Client: The target is the regulatory protein RecX from Gammaproteobacteria. Its sequence is: MTEVKRYSPEAKARASALGSLAMREHSAVELRQKLINKKHDAEIVEKLIIELIEENLLSDERFAESYWRVRSSKGYGATRINKELQMKGVPDRLIQTTKLVANVDFFALIESVYEKKYKSMPIQDYKERAKRQAFLYRRGFDTDLIKTVIN

My starting design is an 85-residue minibinder: MPEELIKEAEELAKSKDPEIIAAGLAVLMFALYMQSGKITKEEIVKIFEKFLRERFKENGIDDEELIKKYVKEFKEYLEEYEKEQ

Computed backbone of the complex, before any changes:
Amino acid sequence: MTEVKRYSPEAKARASALGSLAMREHSAVELRQKLINKKHDAEIVEKLIIELIEENLLSDERFAESYWRVRSSKGYGATRINKELQMKGVPDRLIQTTKLVANVDFFALIESVYEKKYKSMPIQDYKERAKRQAFLYRRGFDTDLIKTVIN
Amino acid sequence: MPEELIKEAEELAKSKDPEIIAAGLAVLMFALYMQSGKITKEEIVKIFEKFLRERFKENGIDDEELIKKYVKEFKEYLEEYEKEQ
């Protein structure tokens, strides 16, 4: 068990990866990029990512479920979270299944976000209405949800 | 944190390579920091430095600048965690 590879470039890359994974879940794409940014050898990193997935220490599924909860708690809607997960390399099937498991109430969320931003201030004209819609759209809320807070 | 990560970090901390020692201790001290809920950031950094110095002494490593480097890196690790919360 105490072998020479504990001092090898492979061991150093693995130690770095474990530090990241101890902190939180990561997607495979995210962890790969972190290790490359820290100047670990690309071929070593690729083999390490495969090993970590096989050991279940690295999981896109766990990462995505956590990401749905964390990002929604910060006021972001499903459309934006979905796009962000795609950019982090999570397969579309997992994005959809983890959305269901995370079970975020986006209806309650958009109401909270709207109340926090605008309180009870009435919409005075069509330009203000459009600005409010644009804000909620940028936050990632879909048209049907926006209609629940802006008629 | 999975028990596998903690066990592997314990083995890393027993290394003769100063970089690997520091990485193993960082994971172990982070685990302790998270489990306690009562240990301050300043306290866990001091505990990390204490263990790092002990492991360096056991391995004949007398390098104050390297200790300062790894203590700084552990602080940055904790700051990254806080930033992402």
């Amino acid at each position: 068990m105490t072998e020479v590879k504990r001092y090898s470039p492979e061991a150093k890359a693995r130690a770095s990866a474990l530090g990241s994974l101890a902190m939180r879940e990561h997607s495979a794409v995210e962890l790969r990029q972190k290790l490359i940014n820290k100047k670990h050898d690309a071929e070593i990193v690729e083999k390490l990512i495969i090993e970590l997935i096989e050991e279940n220490l690295l999981s896109d599924e766990r990462f995505a479920e956590s990401y749905w909860r964390v990002r929604s708690s910060k006021g972001y809607g499903a459309t934006r979270i979905n796009k962000e997960l795609q950019m982090k390399g999570v397969p579309d099937r997992l994005i959809q299944t983890t959305k269901l498991v995370a079970n975020v109430d986006f209806f309650a969320l958009i109401e909270s976000v709207y109340e926090k931003k605008y309180k009870s201030m009435p919409i005075q004209d069509y330009k203000e209405r459009a600005k409010r819609q644009a804000f909620l759209y940028r936050r990632g809320f879909d048209t049907d949800l926006i209609k629940t807070v802006i008629n | 944190m999975p028990e596998e990560l903690i066990k592997e970090a314990e083995e890393l901390a027993k290394s003769k390579d100063p970089e690997i020692i520091a990485a193993g201790l960082a994971v172990l001290m982070f685990a302790l920091y998270m489990q306690s809920g009562k240990i301050t950031k300043e306290e866990i950094v001091k505990i990390f430095e204490k263990f790092l110095r002990e492991r360096f002494k056991e391995n004949g490593i007398d390098d104050e600048e390297l200790i300062k480097k790894y203590v700084k890196e552990f602080k940055e690790y904790l700051e990254e965690y806080e930033k992402e919360q």

Where on RecX does it sit?

Consultant: On a mostly helical site, along the target's stretch from Ala11 to Met23, with neighbours including Tyr7, Arg24, Lys34 and Leu57. The complexes are computer models, and every outcome is a prediction drawn from them, not a measurement.

Client: Binder Leu5, in helix 1, nestles against the target's Leu18, Leu21, Ala22 and Leu57. What happens to binding if we go with L5R?

Consultant: Predicted binding gets much weaker. Arg5 loses those contacts and lies near the target's Arg62. The binder shifts, and its Phe30 leaves target Ala22. A charged side chain probably suits this greasy patch poorly, especially beside another positive charge. The starting design remains the current lead, on which each variant is built.

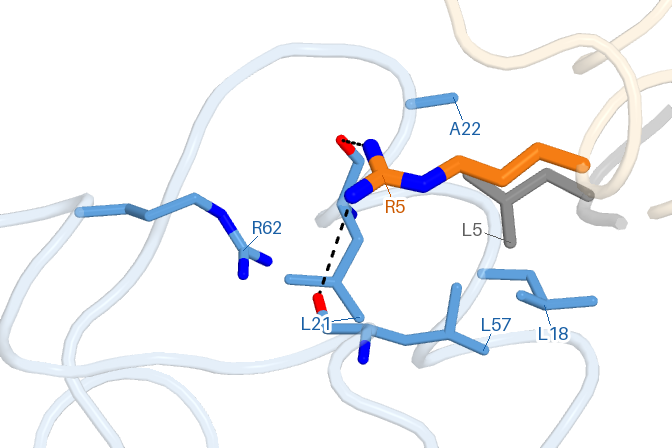
L5R by target Leu18, Leu21, Ala22, Leu57 and Arg62, with the old side chain gray, the new one orange and target residues blue. Dashes in these pictures mark polar contacts in a single prediction; only those that persist from model to model count as bonds in the text.

Client: Take L5Y, L12F and E84D together. Besides Leu5 on that patch, binder Leu12 touches target Ala15, and binder Glu84 forms a salt bridge with target Arg24. Tell me plainly whether this helps or harms.

Consultant: It harms predicted binding greatly. The model cannot place the binder reliably, so its new contacts are unknown. The larger rings may crowd the interface, but no single swap can be blamed.

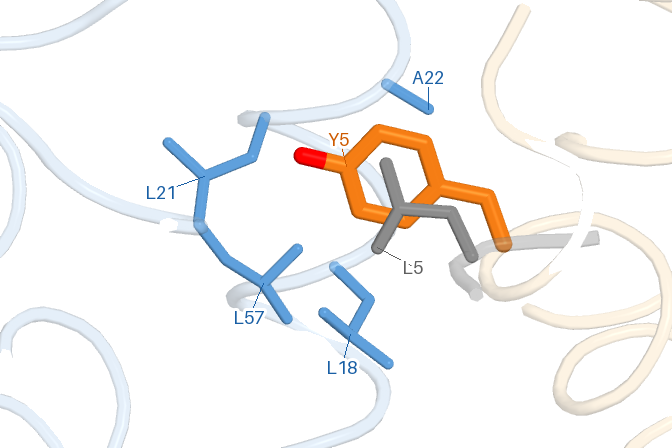
L5Y with target Leu18, Leu21, Ala22 and Leu57.

Client: Binder Ala23, in helix 2, only grazes target Ala15. Could you help me understand how A23F affects recognition?

Consultant: Recognition is predicted to suffer. Phe23 does rest against target Ala15, so the contacts don't explain the loss. Perhaps a broad, rigid ring fits awkwardly so close to the target helix.

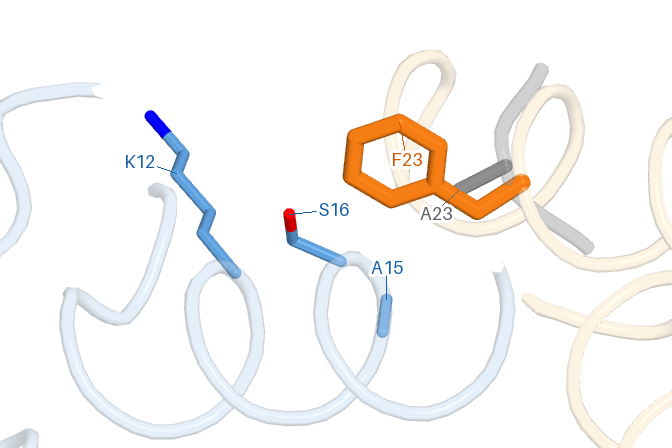
A23F with target Lys12, Ala15 and Ser16.

Client: Now L5Y with F30T and Y77D. Binder Phe30 lies against target Ala22 and Met23. Binder Tyr77, in helix 4, touches target Gly19 and Met23 and hydrogen-bonds to that glycine's backbone. True or false: this variant boosts affinity.

Consultant: False; predicted affinity falls sharply, and no dependable binding arrangement emerges. Trading two rings for small polar or charged groups plausibly strips away nonpolar contact, though I can't separate that from L5Y.

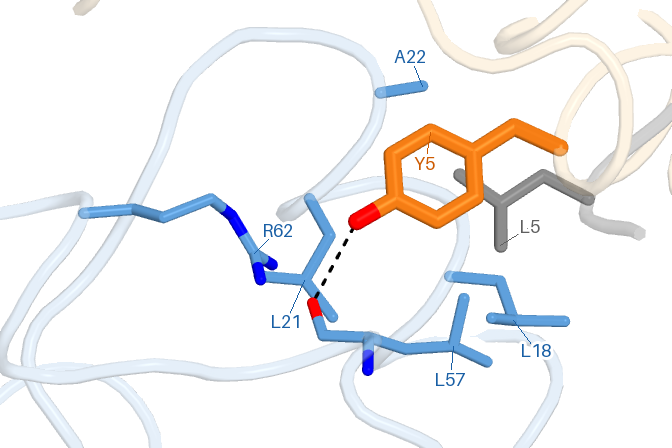
L5Y with target Leu18, Leu21, Ala22, Leu57 and Arg62.

Client: The binder's Met1 and Val27 both touch target Ala22, while its loop residue Lys16 brushes target Tyr7. Does combining M1W, K16R and V27W hurt binding?

Consultant: Yes, it hurts badly in the prediction, leaving the binder's position uncertain. Two tryptophans may be too bulky around target Ala22, but this variant can't assign the fault.

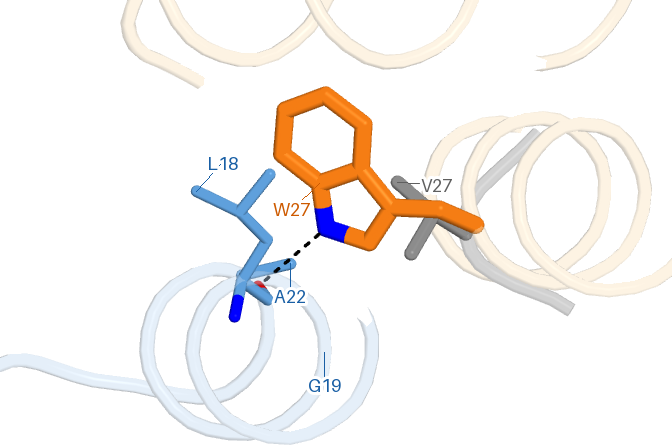
V27W with target Leu18, Gly19 and Ala22.

Client: Binder Glu8, in helix 1, lies along target Arg14 and Leu18 and forms a salt bridge with the arginine. What's the verdict on E8D?

Consultant: Unfavorable: weaker predicted binding. Asp8 keeps the salt bridge and the leucine contact, but no longer lies along the arginine, and it sits near the target's negative Glu55. Binder Val27 also trades target Ala22 for Leu18. Glutamate's extra carbon probably gives better packing and charge placement.

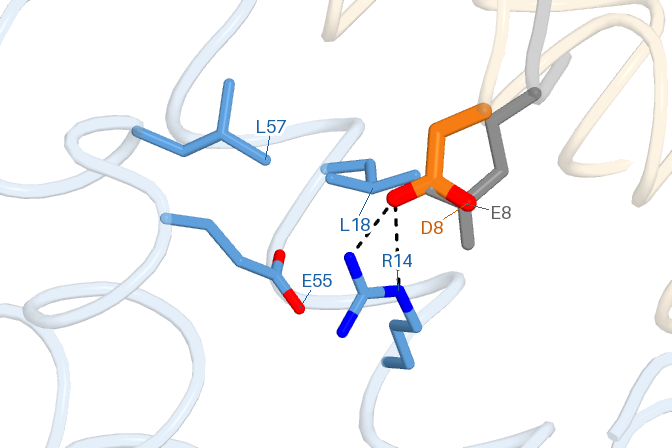
E8D with target Arg14, Leu18, Glu55 and Leu57.

Client: Binder Glu19, in helix 2, leans on target Lys12 and pairs with its charge. What happens if we go with E19D?

Consultant: Nothing really; predicted binding is roughly unchanged. Asp19 keeps both interactions, and binder Ala23 settles against target Ala15. This salt bridge seems to tolerate a shorter acid, but the swap isn't carried forward.

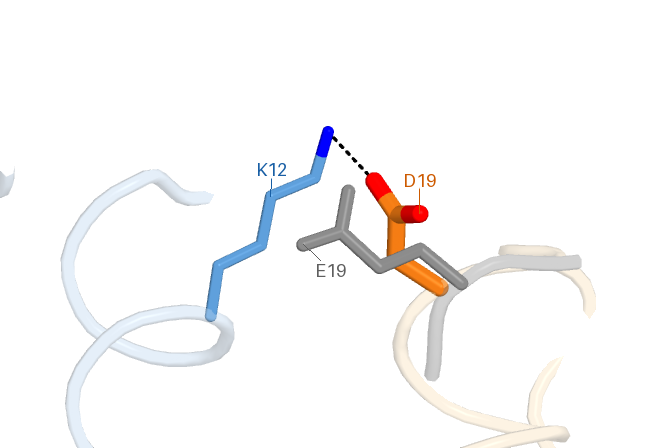
E19D with target Lys12.

Client: Back to binder Met1, at the chain's tip against target Ala22. Does M1W alone help or harm?

Consultant: It harms computed binding severely. There is no trustworthy placement to inspect, so I can only suggest that a bulky ring can't fit where flexible methionine does. This swap could be enough to account for the earlier loss with K16R and V27W, which leaves those two unjudged.

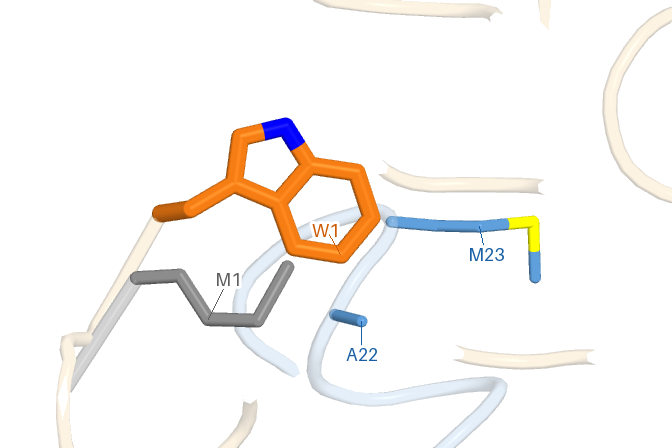
M1W with target Ala22 and Met23.

Client: Binder Val27 touches target Ala22, while binder Tyr77 and Tyr81 both meet target Met23, with Tyr77 also bonded to target Gly19. How do V27F, Y77F and Y81F together affect recognition?

Consultant: Modelled recognition suffers greatly, with no convincing bound arrangement. A ring at binder position 27 may be too big, or the tyrosine hydroxyls may matter; this variant can't distinguish the two.

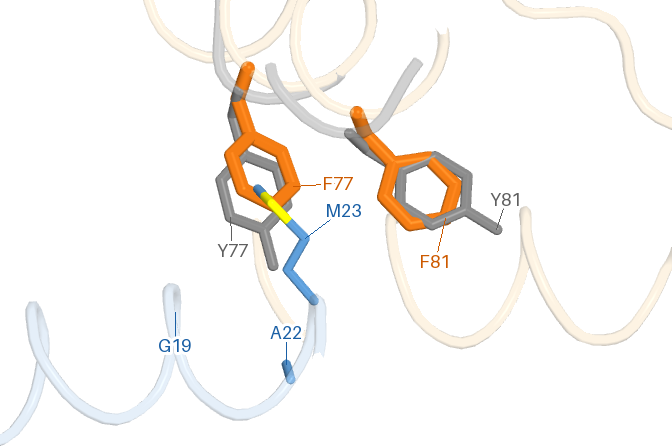
Y77F and Y81F, laid onto the current lead's pose, with target Gly19, Ala22 and Met23.

Client: Consider E8D, F30W and Q85T. Binder Glu8 pairs with target Arg14, binder Phe30 covers target Ala22 and Met23, and the binder's terminal Gln85 skims target Lys74. True or false: affinity rises.

Consultant: False; expected affinity drops steeply, and the binder has no reliable placement. E8D is unfavorable alone, and the other swaps probably add to the damage, perhaps through tryptophan's bulk.

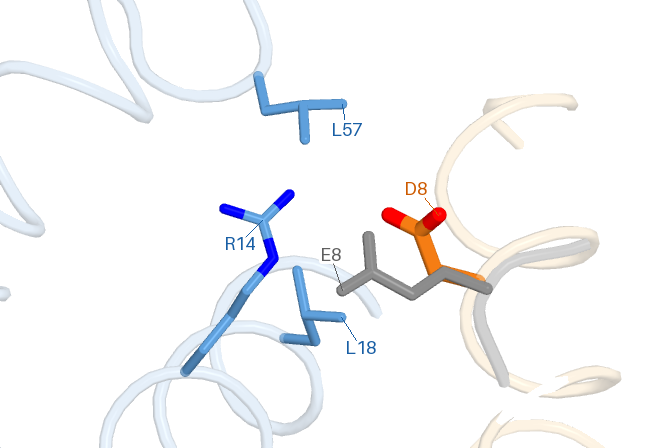
E8D, laid onto the current lead's pose, with target Arg14, Leu18 and Leu57.

Client: Binder Asp17, in the loop between helices 1 and 2, rests against target Tyr7. Does D17Q hurt binding?

Consultant: Yes, predicted binding is far weaker, and the complex is too uncertain for contacts to explain why. Aspartate just before a helix often stabilises its first turn, so glutamine might disturb the binder's own shape.

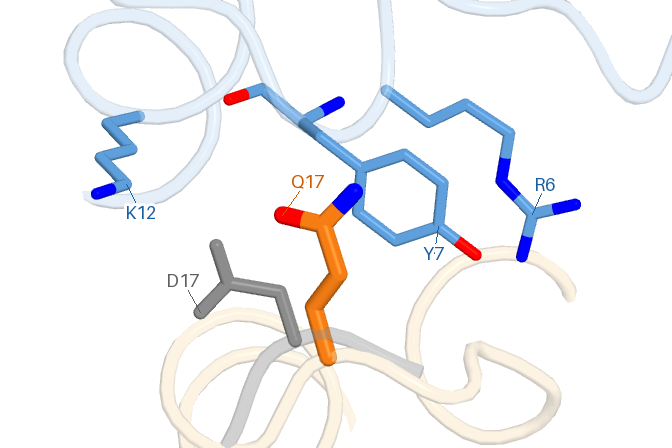
D17Q, laid onto the current lead's pose, with target Arg6, Tyr7 and Lys12.

Client: Binder Phe30 and Tyr77 together cover target Gly19, Ala22 and Met23, whereas binder Lys50, in helix 3, makes no lasting contact. What's the verdict on F30L, K50E and Y77F?

Consultant: Indifferent: no real change in predicted binding. Leu30 and Phe77 cover the same residues, and Glu50 stays out of the interface. The hydrogen bond to target Gly19 disappears, suggesting that nonpolar coverage matters more here. The starting design is still the current lead.

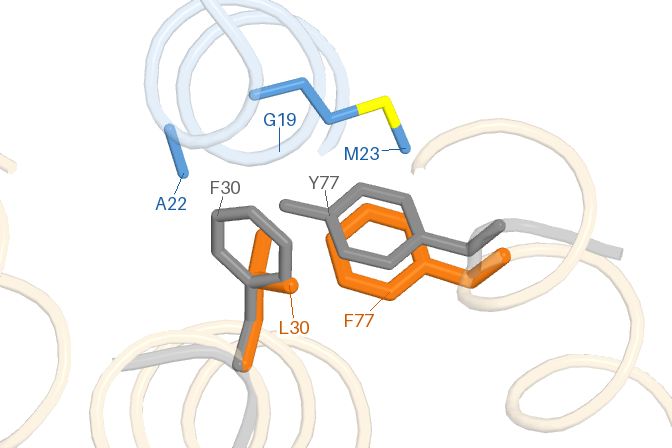
Y77F and F30L with target Gly19, Ala22 and Met23.

Client: Pro2, in the binder's opening loop, touches target Leu57. What happens with P2Y?

Consultant: Predicted binding stays about level, so the swap isn't kept. Tyr2 meets target Ala22 instead, while binder Met1 loses its contact there. The gain and losses may roughly cancel.

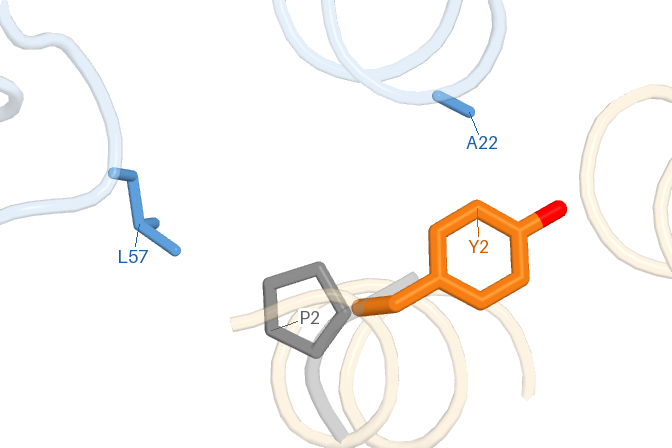
P2Y with target Ala22 and Leu57.

Client: Binder Ile20, in helix 2, sits against target Ala11 and Lys12. Plainly, does I20E help or harm?

Consultant: It harms, according to the model. Glu20 touches target Val4 instead. The binder also loses Leu12's contact with target Ala15, Asp17's with target Tyr7, and Glu19's salt bridge to target Lys12. An acid near a lysine sounds attractive, but this spot apparently needs a nonpolar group to keep its neighbours seated.

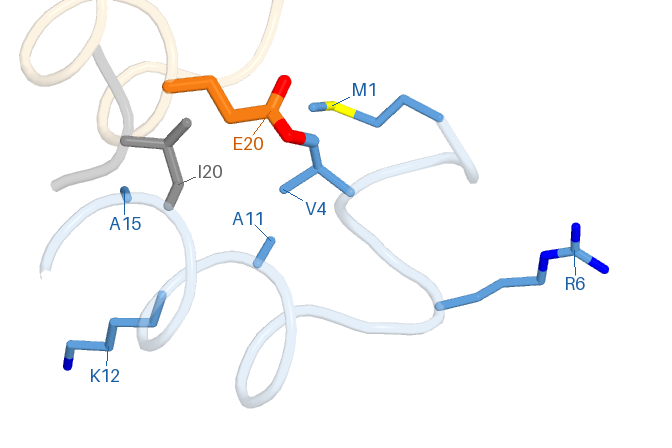
I20E with target Val4, Arg6, Ala11, Lys12 and Ala15.

Client: Return to binder Ala23 and its faint touch on target Ala15. I wonder how A23M affects recognition.

Consultant: Predicted recognition improves. The binder's new methionine reaches across target Ala15 and Ser16. Being slender and flexible, it probably fills space that alanine leaves empty and rigid phenylalanine fits poorly. This variant becomes the current lead.

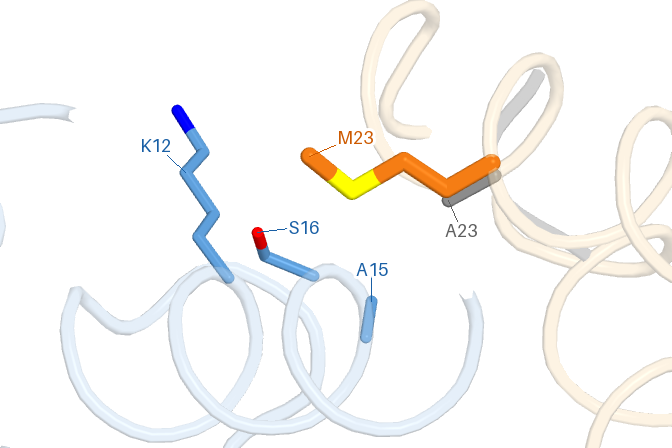
A23M with target Lys12, Ala15 and Ser16.

Client: In that design, binder Leu5 still meets target Leu18, Leu21, Ala22 and Leu57. True or false: L5I boosts affinity.

Consultant: True, computed affinity goes up. Ile5 keeps only target Leu21 and Ala22, so the contacts alone don't explain it. Isoleucine stays compact and nonpolar, unlike arginine or tyrosine, and its branching may fit better than leucine's. L5I joins A23M in the current lead.

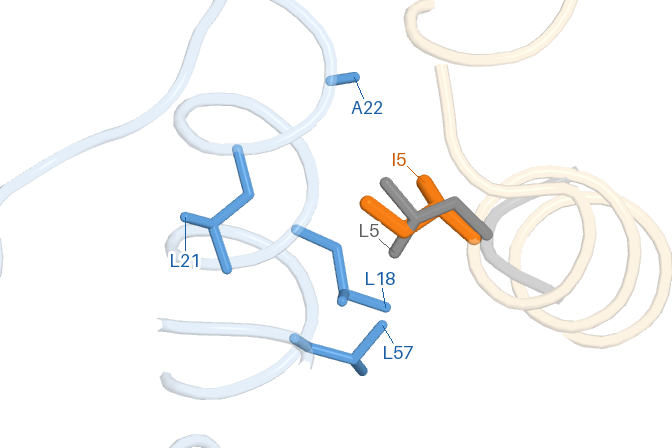
L5I with target Leu18, Leu21, Ala22 and Leu57.

Client: Now E4Q, I20L and V27I. In the current lead, binder Glu4 hardly reaches target Leu57, binder Ile20 rests on target Ala11 and Lys12, and binder Val27 just skims target Leu18, Gly19 and Ala22. Do these swaps hurt?

Consultant: No, they help predicted binding, and all three enter the current lead. Gln4 hydrogen-bonds to target Glu55 and touches target Leu57, Leu20 keeps the old contacts, and Ile27 presses against target Leu18 and Gly19. Binder Ile5 gains target Leu18 and Leu57, though binder Glu8 loses its packing along target Arg14. A snugger nonpolar fit may be responsible, but this variant isolates no swap.

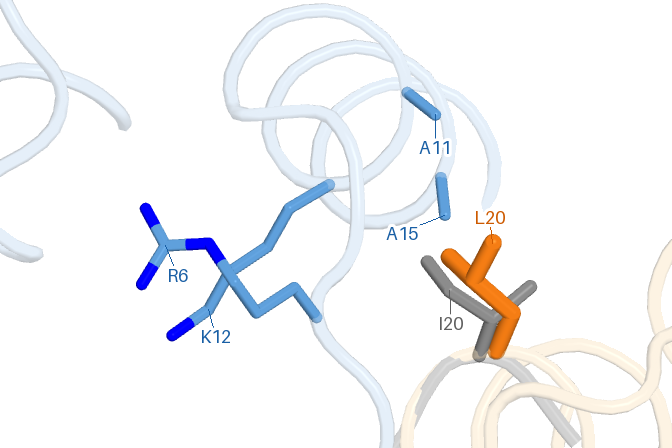
I20L with target Arg6, Ala11, Lys12 and Ala15.

Client: Binder Gln4, in helix 1, now engages target Glu55 and Leu57. What's the verdict on reversing it with Q4E?

Consultant: Indifferent: predicted binding hardly changes. Glu4 loses the hydrogen bond and only brushes target Leu57. Binder Ile5 loses that leucine, while binder Glu8 lies along target Arg14 again. The hydrogen bond therefore seems dispensable, and the preceding gain probably comes from I20L, V27I or both. The current lead keeps Gln4.

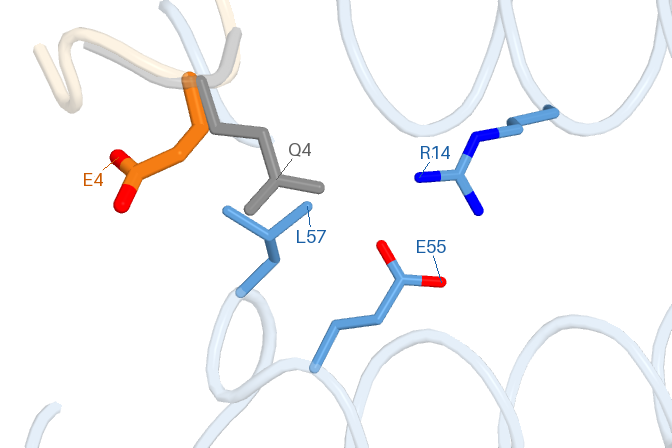
Q4E with target Arg14, Glu55 and Leu57.

Client: Which design ranks best overall?

Consultant: The one carrying E4Q, L5I, I20L, A23M and V27I. Its predicted binding is far better than the starting design's, and its interface is modelled with confidence. Its sequence is: MPEQIIKEAEELAKSKDPELIAMGLAILMFALYMQSGKITKEEIVKIFEKFLRERFKENGIDDEELIKKYVKEFKEYLEEYEKEQ

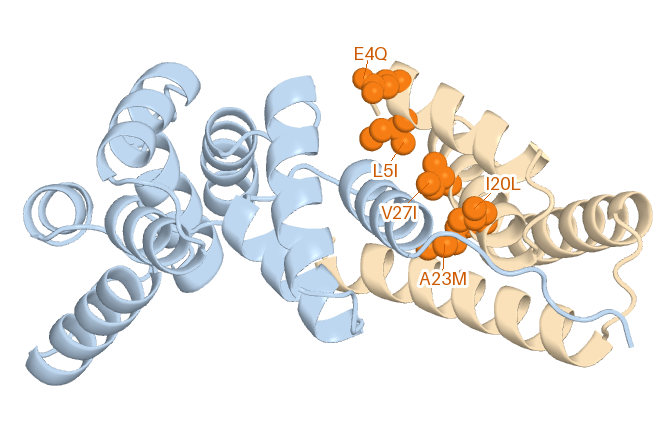
The whole final complex, with the target pale blue, the binder pale orange and side chains that differ from the start as orange spheres.

Client: So what does this target want from a binder?

Consultant: The predictions favor medium-sized nonpolar side chains along the target helix from Ala11 to Met23. On the binder, that means isoleucine at 5, flexible methionine at 23, and leucine at 20 together with isoleucine at 27. Binder positions 30 and 77 appear to need nonpolar coverage, with leucine and phenylalanine together serving about as well as phenylalanine and tyrosine.

Around that core, they favor keeping the binder's Met1 and Asp17, and its acids facing the target's positive residues. Binder position 8 prefers glutamate opposite target Arg14, whereas 19 accepts either acid opposite target Lys12. Binder Glu80 and Glu84 pair with target Lys34 and Arg24, though their individual worth is untested.

They argue against charge at binder positions 5 and 20, and against large rings at 1 and 23. Rings at 5, 12 and 27, and tryptophan at 30, also deserve caution, although that evidence comes only from combined swaps.